Side-chain edits to a minibinder against quinolinate synthase

The target is bacterial quinolinate synthase, an enzyme of NAD biosynthesis. The site is formed mainly by helices and loops and mixes hydrophobic and charged side chains. All structures and outcomes described here are computed predictions, and no binding has been measured.

Target sequence: MRDWAEANGILILAHAYQEGDIQDAAHVVGDSLELARAAKERNATSICFCGVHFMGETAKILNPKARVFVPDLEAGCSLSDACQAPDLAKYQDFLRKKLGREIVTICYINTSAAVKALCDIVCTSGNAVEVVNSVPHETPILFVPDMHLGAWVQEQTGRDNIHLWNGACMVHELFSVKTLRDLKSQHPGAEVLAHPECPKNIRDESDWVRGTAGMLKIVTKTRGKTYIIATEGNMIHRFKQVAPENTYVAAPGASCACNLCPHMQRNTSEKLWRSLQTRSPEVTVDETIAAKARVALERMLAVKTAPVTD

Starting 72-residue binder: RREARAEIYRLINRMANLAFRNHEELDEAYEDILALIERFQGEPGYEYLQRLLRLTYRRARDYWEEFEEELQ

A model of the two together, with the target as the first chain:
């Protein structure tokens, strides 16, 4: 697949939560922002994005002259689905009236183009603290859509004027503290890596709270270590590629596929191959929306971020 | 069958957005989705769907109550 796509002028990008067969077929594997940047740096004109819809939209916004297609256009995201643009606009108006002043809306990258177009600045799990700190301390913030990531950012910054949206990732929200504690007792000396999208009770039981790039940085510094992974289970494929001498244990455990994102699982090698051959289905973004969303994304890119922490 | 489960996931995720519209629509969505999930009783993933529905509904209901009180 990879060689055929290259010969036909198609760049294959895969999110790290894709199944191993899809990751292995890709030219670049990473998080959504890393992938959008990679497409821009390579001057790609045809992109097959193996991920969910908002990621394809982000790639399109940052590469407006490229054609972006995805294996399955219905691959969504629980976070982006939890925050619809009309509802956000209504809540922004409500908060402005309630607080009697202007607010800054920060959206996590797991949002639609339409939602990004309503927001002042985008963040990732890796730069959310820096993005929040770039807003004047007295200015109220609305953080969308992930309430657990937002709560984690409140803890990290000590800021008391962040208003949280009522959204959560279906994968990370359903991790069980009981199951995590059982795994820890089964693996003495293991360290827990958790995503900031995890609920507080999971984060509090974890040795490290990091996005995917930060997790990779941690595991590459060790050999012979056991890690319990409280994030999307396909991330373990990536860990085995970069740090094969460690042991990786999925939370909640191997007997349950609860740690796999059902939206990411909509993409299959068969759909990828069909998408390459047909150059479809294509992701499009209305240019008025794209222009506004691009401003919010570019503001994020202008904020200083810690290297390789996510 | 897989398409039916994917539709249930989509419906659960959209139920959270009803927090900004009205609680009767939220309660109706919950009951409708619960009825769909019950058709999967005894199949792999049934308990996962139930838990996801309940947590999503609870979050949306709690948020709606807070939002409604502040509008009054």
């Amino acid at each position: 697949m990879r060689d055929w796509a290259e010969a036909n002028g198609i760049l294959i990008l895969a999110h790290a939560y894709q199944e191993g067969d899809i990751q292995d077929a890709a030219h670049v594997v990473g998080d959504s922002l890393e992938l959008a940047r990679a497409a821009k740096e390579r001057n790609a004109t045809s992109i097959c994005f193996c991920g969910v819809h908002f990621m394809g939209e982000t790639a399109k916004i940052l590469n407006p002259k490229a054609r972006v297609f995805v294996p399955d256009l219905e691959a969504g995201c629980s976070l982006s689905d939890a925050c619809q643009a009309p509802d956000l606009a209504k809540y922004q108006d409500f908060l402005r009236k309630k607080l009697g002043r202007e607010i800054v809306t920060i959206c996590y990258i797991n949002t639609s183009a339409a939602v990004k177009a309503l927001c002042d600045i985008v963040c990732t799990s890796g730069n959310a603290v820096e993005v929040v700190n770039s807003v004047p301390h007295e200015t109220p913030i609305l953080f969308v859509p992930d309430m657990h990531l937002g709560a984690w950012v409140q803890e990290q910054t000590g800021r008391d004027n962040i208003h949280l949206w009522n959204g959560a990732c279906m994968v990370h929200e359903l991790f069980s503290v009981k199951t995590l504690r059982d795994l820890k007792s089964q693996h003495p000396g293991a360290e827990v890596l958790a995503h900031p999208e995890c609920p507080k009770n999971i984060r509090d039981e974890s040795d490290w709270v990091r996005g995917t790039a930060g997790m990779l940085k941690i595991v590459t510094k060790t050999r012979g270590k056991t890690y319990i992974i409280a994030t999307e289970g396909n991330m373990i494929h990536r860990f085995k590629q970069v740090a094969p001498e460690n042991t990786y244990v999925a939370a909640p455990g191997a007997s349950c596929a609860c740690n796999l994102c059902p939206h990411m699982q909509r993409n299959t090698s068969e759909k990828l191959w069909r998408s390459l051959q047909t150059r479809s289905p294509e992701v499009t973004v209305d240019e008025t929306i794209a222009a506004k969303a691009r401003v919010a994304l570019e503001r994020m890119l202008a904020v200083k971020t810690a290297p390789v922490t996510d | 069958r897989r398409e039916a489960r994917a539709e249930i996931y989509r419906l659960i995720n959209r139920m959270a957005n009803l927090a900004f519209r009205n609680h009767e629509e939220l309660d109706e969505a919950y009951e409708d989705i619960l009825a769909l999930i019950e058709r999967f009783q005894g199949e792999p993933g049934y308990e996962y769907l139930q838990r996801l529905l309940r947590l999503t509904y609870r979050r949306a209901r709690d948020y709606w109550e807070e939002f409604e009180e502040e509008l009054q």

The starting binder engages the site with helices 1 and 3. Helix 1 runs from target Pro262 and Met170 past Asp81 to Asp87 and Trp165, while helix 3 runs from target Leu174 past Asn166 to Tyr91 and Phe94. Each round edits the incumbent, the best binder so far.

Round 1 makes Tyr63Trp in helix 3, and predicted affinity is essentially unchanged. The tyrosine lies against target Tyr91 and Asn166 and hydrogen-bonds to Tyr91. Tryptophan keeps the packing and reaches target Trp165 but loses the bond, so the larger ring appears to offer no net benefit. The edit is not kept.

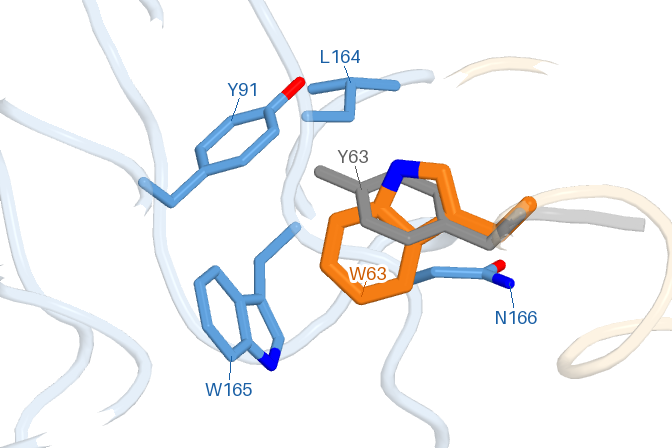
Tyr63Trp near target Tyr91, Trp165 and Asn166, with the old side chain gray, the new one orange and target residues blue. Dashes in these pictures mark polar contacts in a single prediction; a bond that most other predictions lack is treated as absent in the text.

Round 2 tests Tyr9Ile + Phe67Val, which ranks about level with the incumbent and is set aside. In helix 1, isoleucine preserves the tyrosine's contacts with target Met170 and Pro262. In helix 3, valine only grazes target Tyr91, whereas phenylalanine covers both Tyr91 and Phe94. A new salt bridge from binder Arg10 to target Asp81 may help offset that loss.

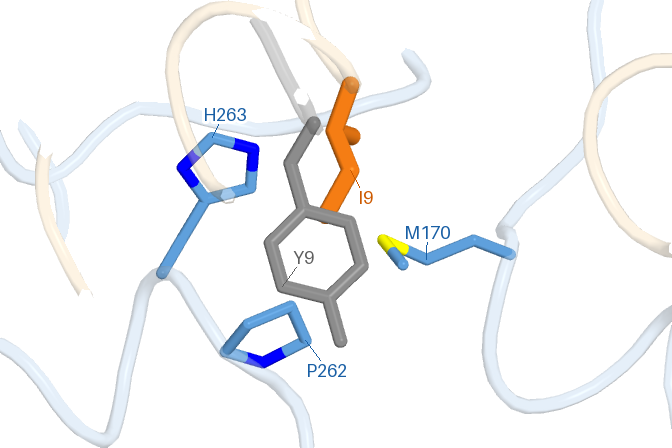
Tyr9Ile beside target Met170, Pro262 and His263.

In round 3, Arg51Trp is predicted to destabilize the complex. The helix 3 arginine rests on target Leu174, and a rigid indole may fit there less readily than a flexible chain. The variant cannot be placed reliably on the target, however, so no new contacts confirm this.

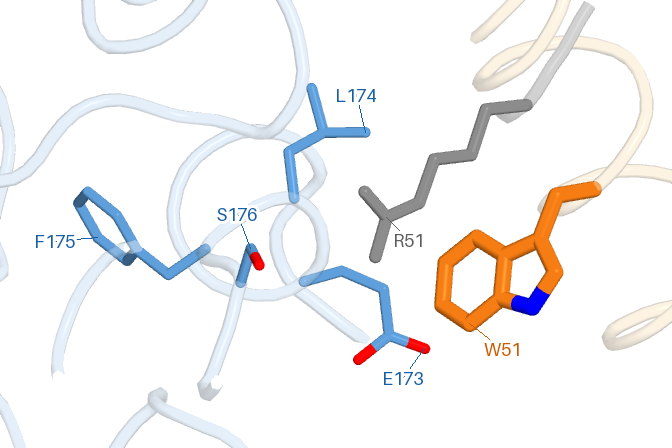
Arg51Trp with target Glu173, Leu174 and Phe175.

Round 4 combines Ala6Asn + Asn17Val + Arg51Phe, and predicted affinity decreases, leaving no dependable binding geometry. In the incumbent, Ala6 touches target Arg266, Asn17 hydrogen-bonds to the backbone of target Asp81, and Arg51 meets target Leu174. A valine side chain cannot make that bond, and position 51 again receives an aromatic ring, but any of the edits could be responsible.

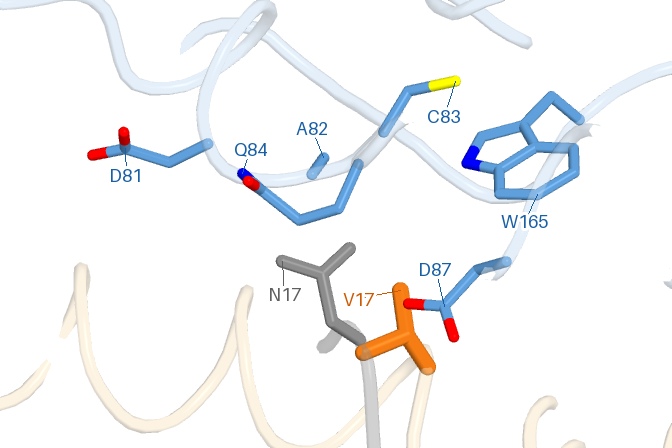
Asn17Val beside target Asp81, Ala82 and Gln84.

With Tyr9Arg in round 5, the design ranks worse and its placement becomes uncertain. Tyrosine and isoleucine both pack against target Met170 and Pro262 from this position. That nonpolar surface probably offers little compensation for partly burying a charge.

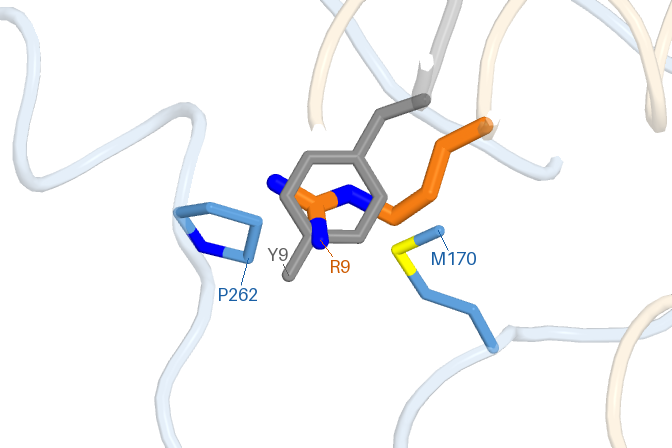
Tyr9Arg with target Met170 and Pro262.

Round 6 introduces Asn17Phe + Leu55Arg + Phe67Ala, a set predicted to destabilize the complex. No well-defined arrangement emerges. The edits remove the hydrogen-bonding amide at 17, put a charge where leucine brushes target Glu173 and Leu174, and strip away the ring that covers target Tyr91 and Phe94. Their separate costs are unknown.

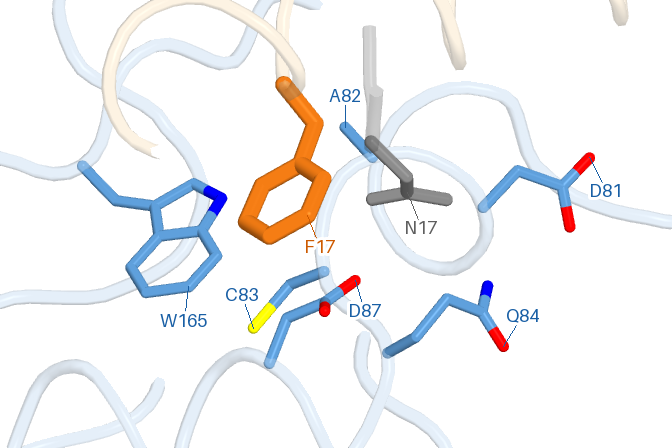
Asn17Phe near target Asp81, Gln84, Asp87 and Trp165.

Round 7 makes Tyr9Trp + Arg59Leu + Phe67Leu. Predicted affinity decreases, and the modelled complex is too uncertain to inspect. Binder Arg59, in helix 3, packs against target Met147 and Asn166 and forms a salt bridge with Glu173 that leucine cannot supply. This loss may matter, as may the added bulk at 9 or the missing ring at 67. The starting design remains the incumbent.

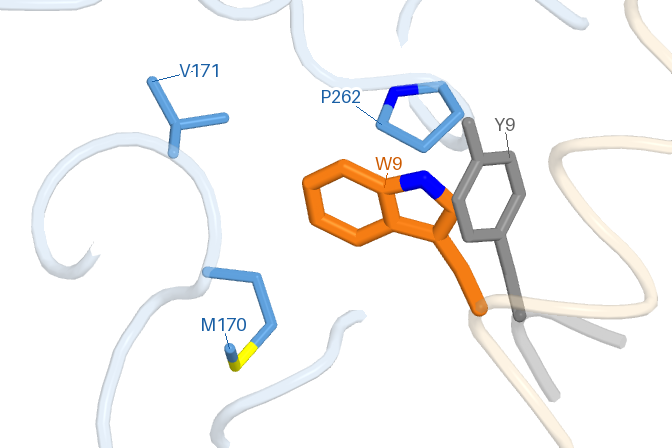
Tyr9Trp beside target Met170, Val171 and Pro262.

In round 8, Tyr63Phe ranks better and becomes the incumbent. Removing the hydroxyl gives up the hydrogen bond to target Tyr91, but the ring still lies against Tyr91 and Asn166. In helix 1, binder Arg10 gains a salt bridge to target Asp81 and a hydrogen bond to the Glu74 backbone, and binder Ala6 reaches target Pro262. Since tryptophan also lacks the hydroxyl yet brings no gain, a compact nonpolar ring seems to suit this spot.

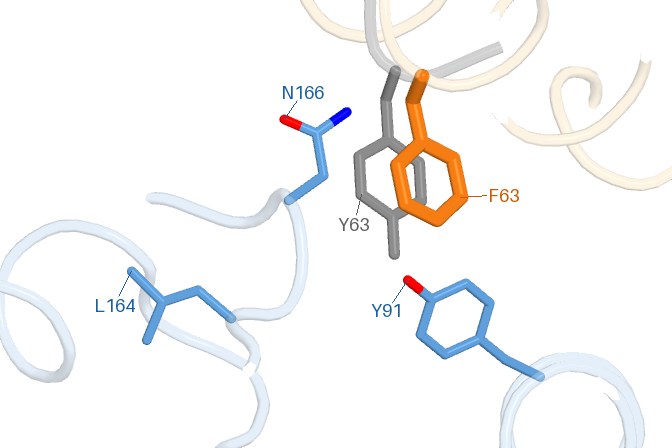
Tyr63Phe with target Tyr91, Leu164 and Asn166.

Round 9 applies Asn13Ala + Leu55Val + Leu71Met, and predicted affinity increases. Alanine gives up the asparagine's hydrogen bond to the target Ser78 backbone and sits against Ser78 and Asp81. Valine lightly contacts target Glu173 and Leu174, where leucine has no consistent partner in the incumbent, and methionine replaces leucine on target Phe94. Binder Arg14 gains a salt bridge to target Asp81, and binder Tyr48 a hydrogen bond to the target Met170 backbone. Smaller side chains at 13 and 55 may let the helices settle closer, although no edit is tested alone. All three are carried forward.

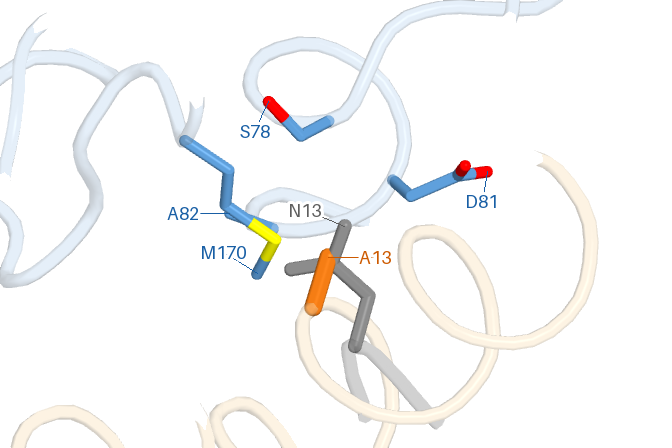
Asn13Ala near target Ser78, Asp81 and Ala82.

Ile12Tyr, in round 10, ranks worse and is dropped. Both side chains contact target Met170 from helix 1, so the local contacts do not explain the result. Binder Arg2 loses its contacts with target Glu19 and Gln265, which may mean that the larger ring shifts the start of the helix.

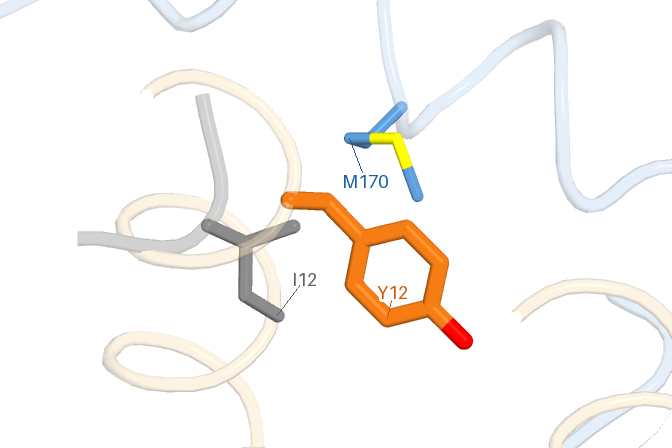
Ile12Tyr beside target Met170.

Round 11 tests Tyr48Thr in helix 3, with little change in predicted affinity. Threonine still touches target Leu174 but loses the tyrosine's packing against Cys258 and its bond to the Met170 backbone. Those interactions therefore appear dispensable, though the incumbent retains Tyr48.

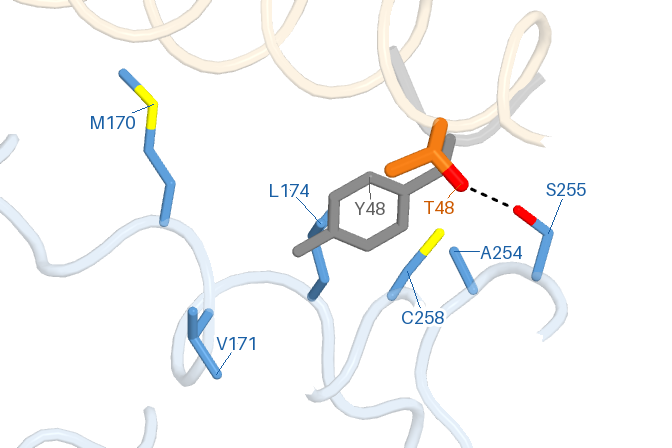
Tyr48Thr with target Met170, Leu174 and Cys258.

In round 12, Val55His is predicted to destabilize the complex. Valine only skims target Glu173 and Leu174, whereas histidine packs against both and hydrogen-bonds to Glu173. The cost of burying a polar ring may outweigh these additions, or the binder may shift, since its Arg10 loses contact with target His263 and its Phe20 loses a backbone hydrogen bond to target Lys90. Valine stays.

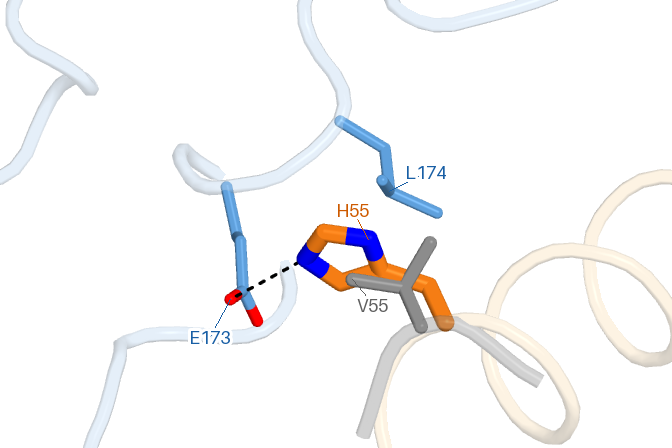
Val55His near target Glu173 and Leu174.

Round 13 makes Arg59Tyr, and the ranking hardly moves. Tyrosine keeps the contact with target Met147 and exchanges the Glu173 salt bridge for a hydrogen bond and packing, while losing the arginine's contacts with target Asn166. A large side chain with a polar tip thus seems sufficient, even without charge. The incumbent keeps arginine.

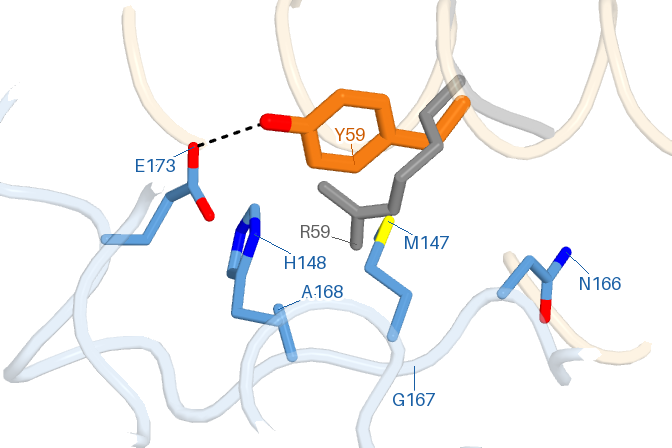
Arg59Tyr beside target Met147, Asn166 and Glu173.

Round 14 pairs Leu11Arg + Glu70Leu, which is predicted to stabilize the complex, and both edits are kept. Neither residue at position 11 in helix 1 contacts the target consistently, so arginine may simply suit an exposed surface. Near the end of helix 3, leucine packs against target Phe94 and Lys98 as glutamate does, with a backbone hydrogen bond to Lys98 in place of the salt bridge. A nonpolar side chain plausibly better matches that ring and the lysine's aliphatic stem, but the two edits cannot be credited separately. Binder Ala16 also gains contacts with target Ala82 and Asn166. The binder Arg2 contacts lost in round 10 disappear here too, suggesting that they are not essential.

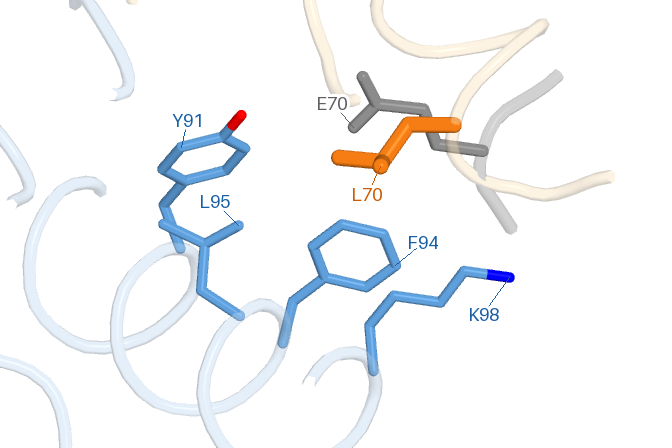
Glu70Leu with target Phe94, Leu95 and Lys98.

The best design overall carries Leu11Arg + Asn13Ala + Leu55Val + Tyr63Phe + Glu70Leu + Leu71Met. It ranks far better than the start, and its interface is predicted with confidence.

Final sequence: RREARAEIYRRIARMANLAFRNHEELDEAYEDILALIERFQGEPGYEYLQRLLRVTYRRARDFWEEFEELMQ

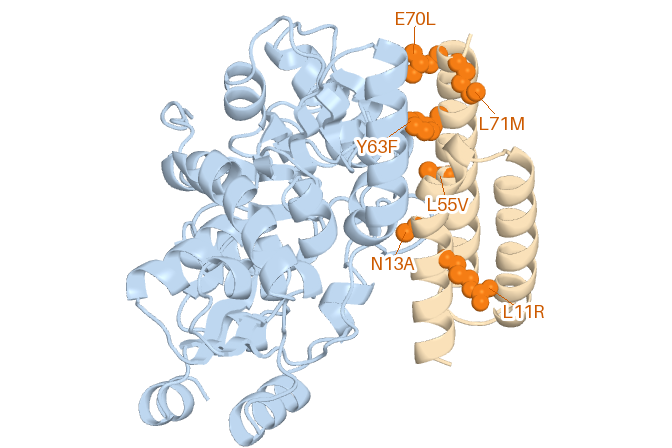
The final complex, with the target pale blue, the binder pale orange and side chains that differ from the start as orange spheres.

Against this target, the predictions favor nonpolar packing on two patches. Binder Phe20, Phe63, Phe67, Leu70 and Met71 cover the region around target Tyr91, Phe94 and Trp165, with phenylalanine preferred over tyrosine or tryptophan at 63. Binder Tyr9, Tyr48, Arg51, Leu52 and Val55 cover target Met170, Leu174 and Pro262, with a smaller side chain tolerated at 48. Polar contacts complete the modelled interface: Asn17 bonds to the target backbone, Arg10, Arg14 and Arg21 pair with target Glu74, Asp81 and Asp87, and position 59 offers a large hydrogen-bond donor to target Glu173.

Small residues at 13 and 55 belong to a favored combination, whereas sets that replace Asn17 with a hydrophobic residue rank worse. Single edits argue against arginine at 9, tyrosine at 12, tryptophan at 51 and histidine at 55. Overall, the predictions favor side chains that match the local size and polarity of the site over added bulk or an extra hydrogen bond.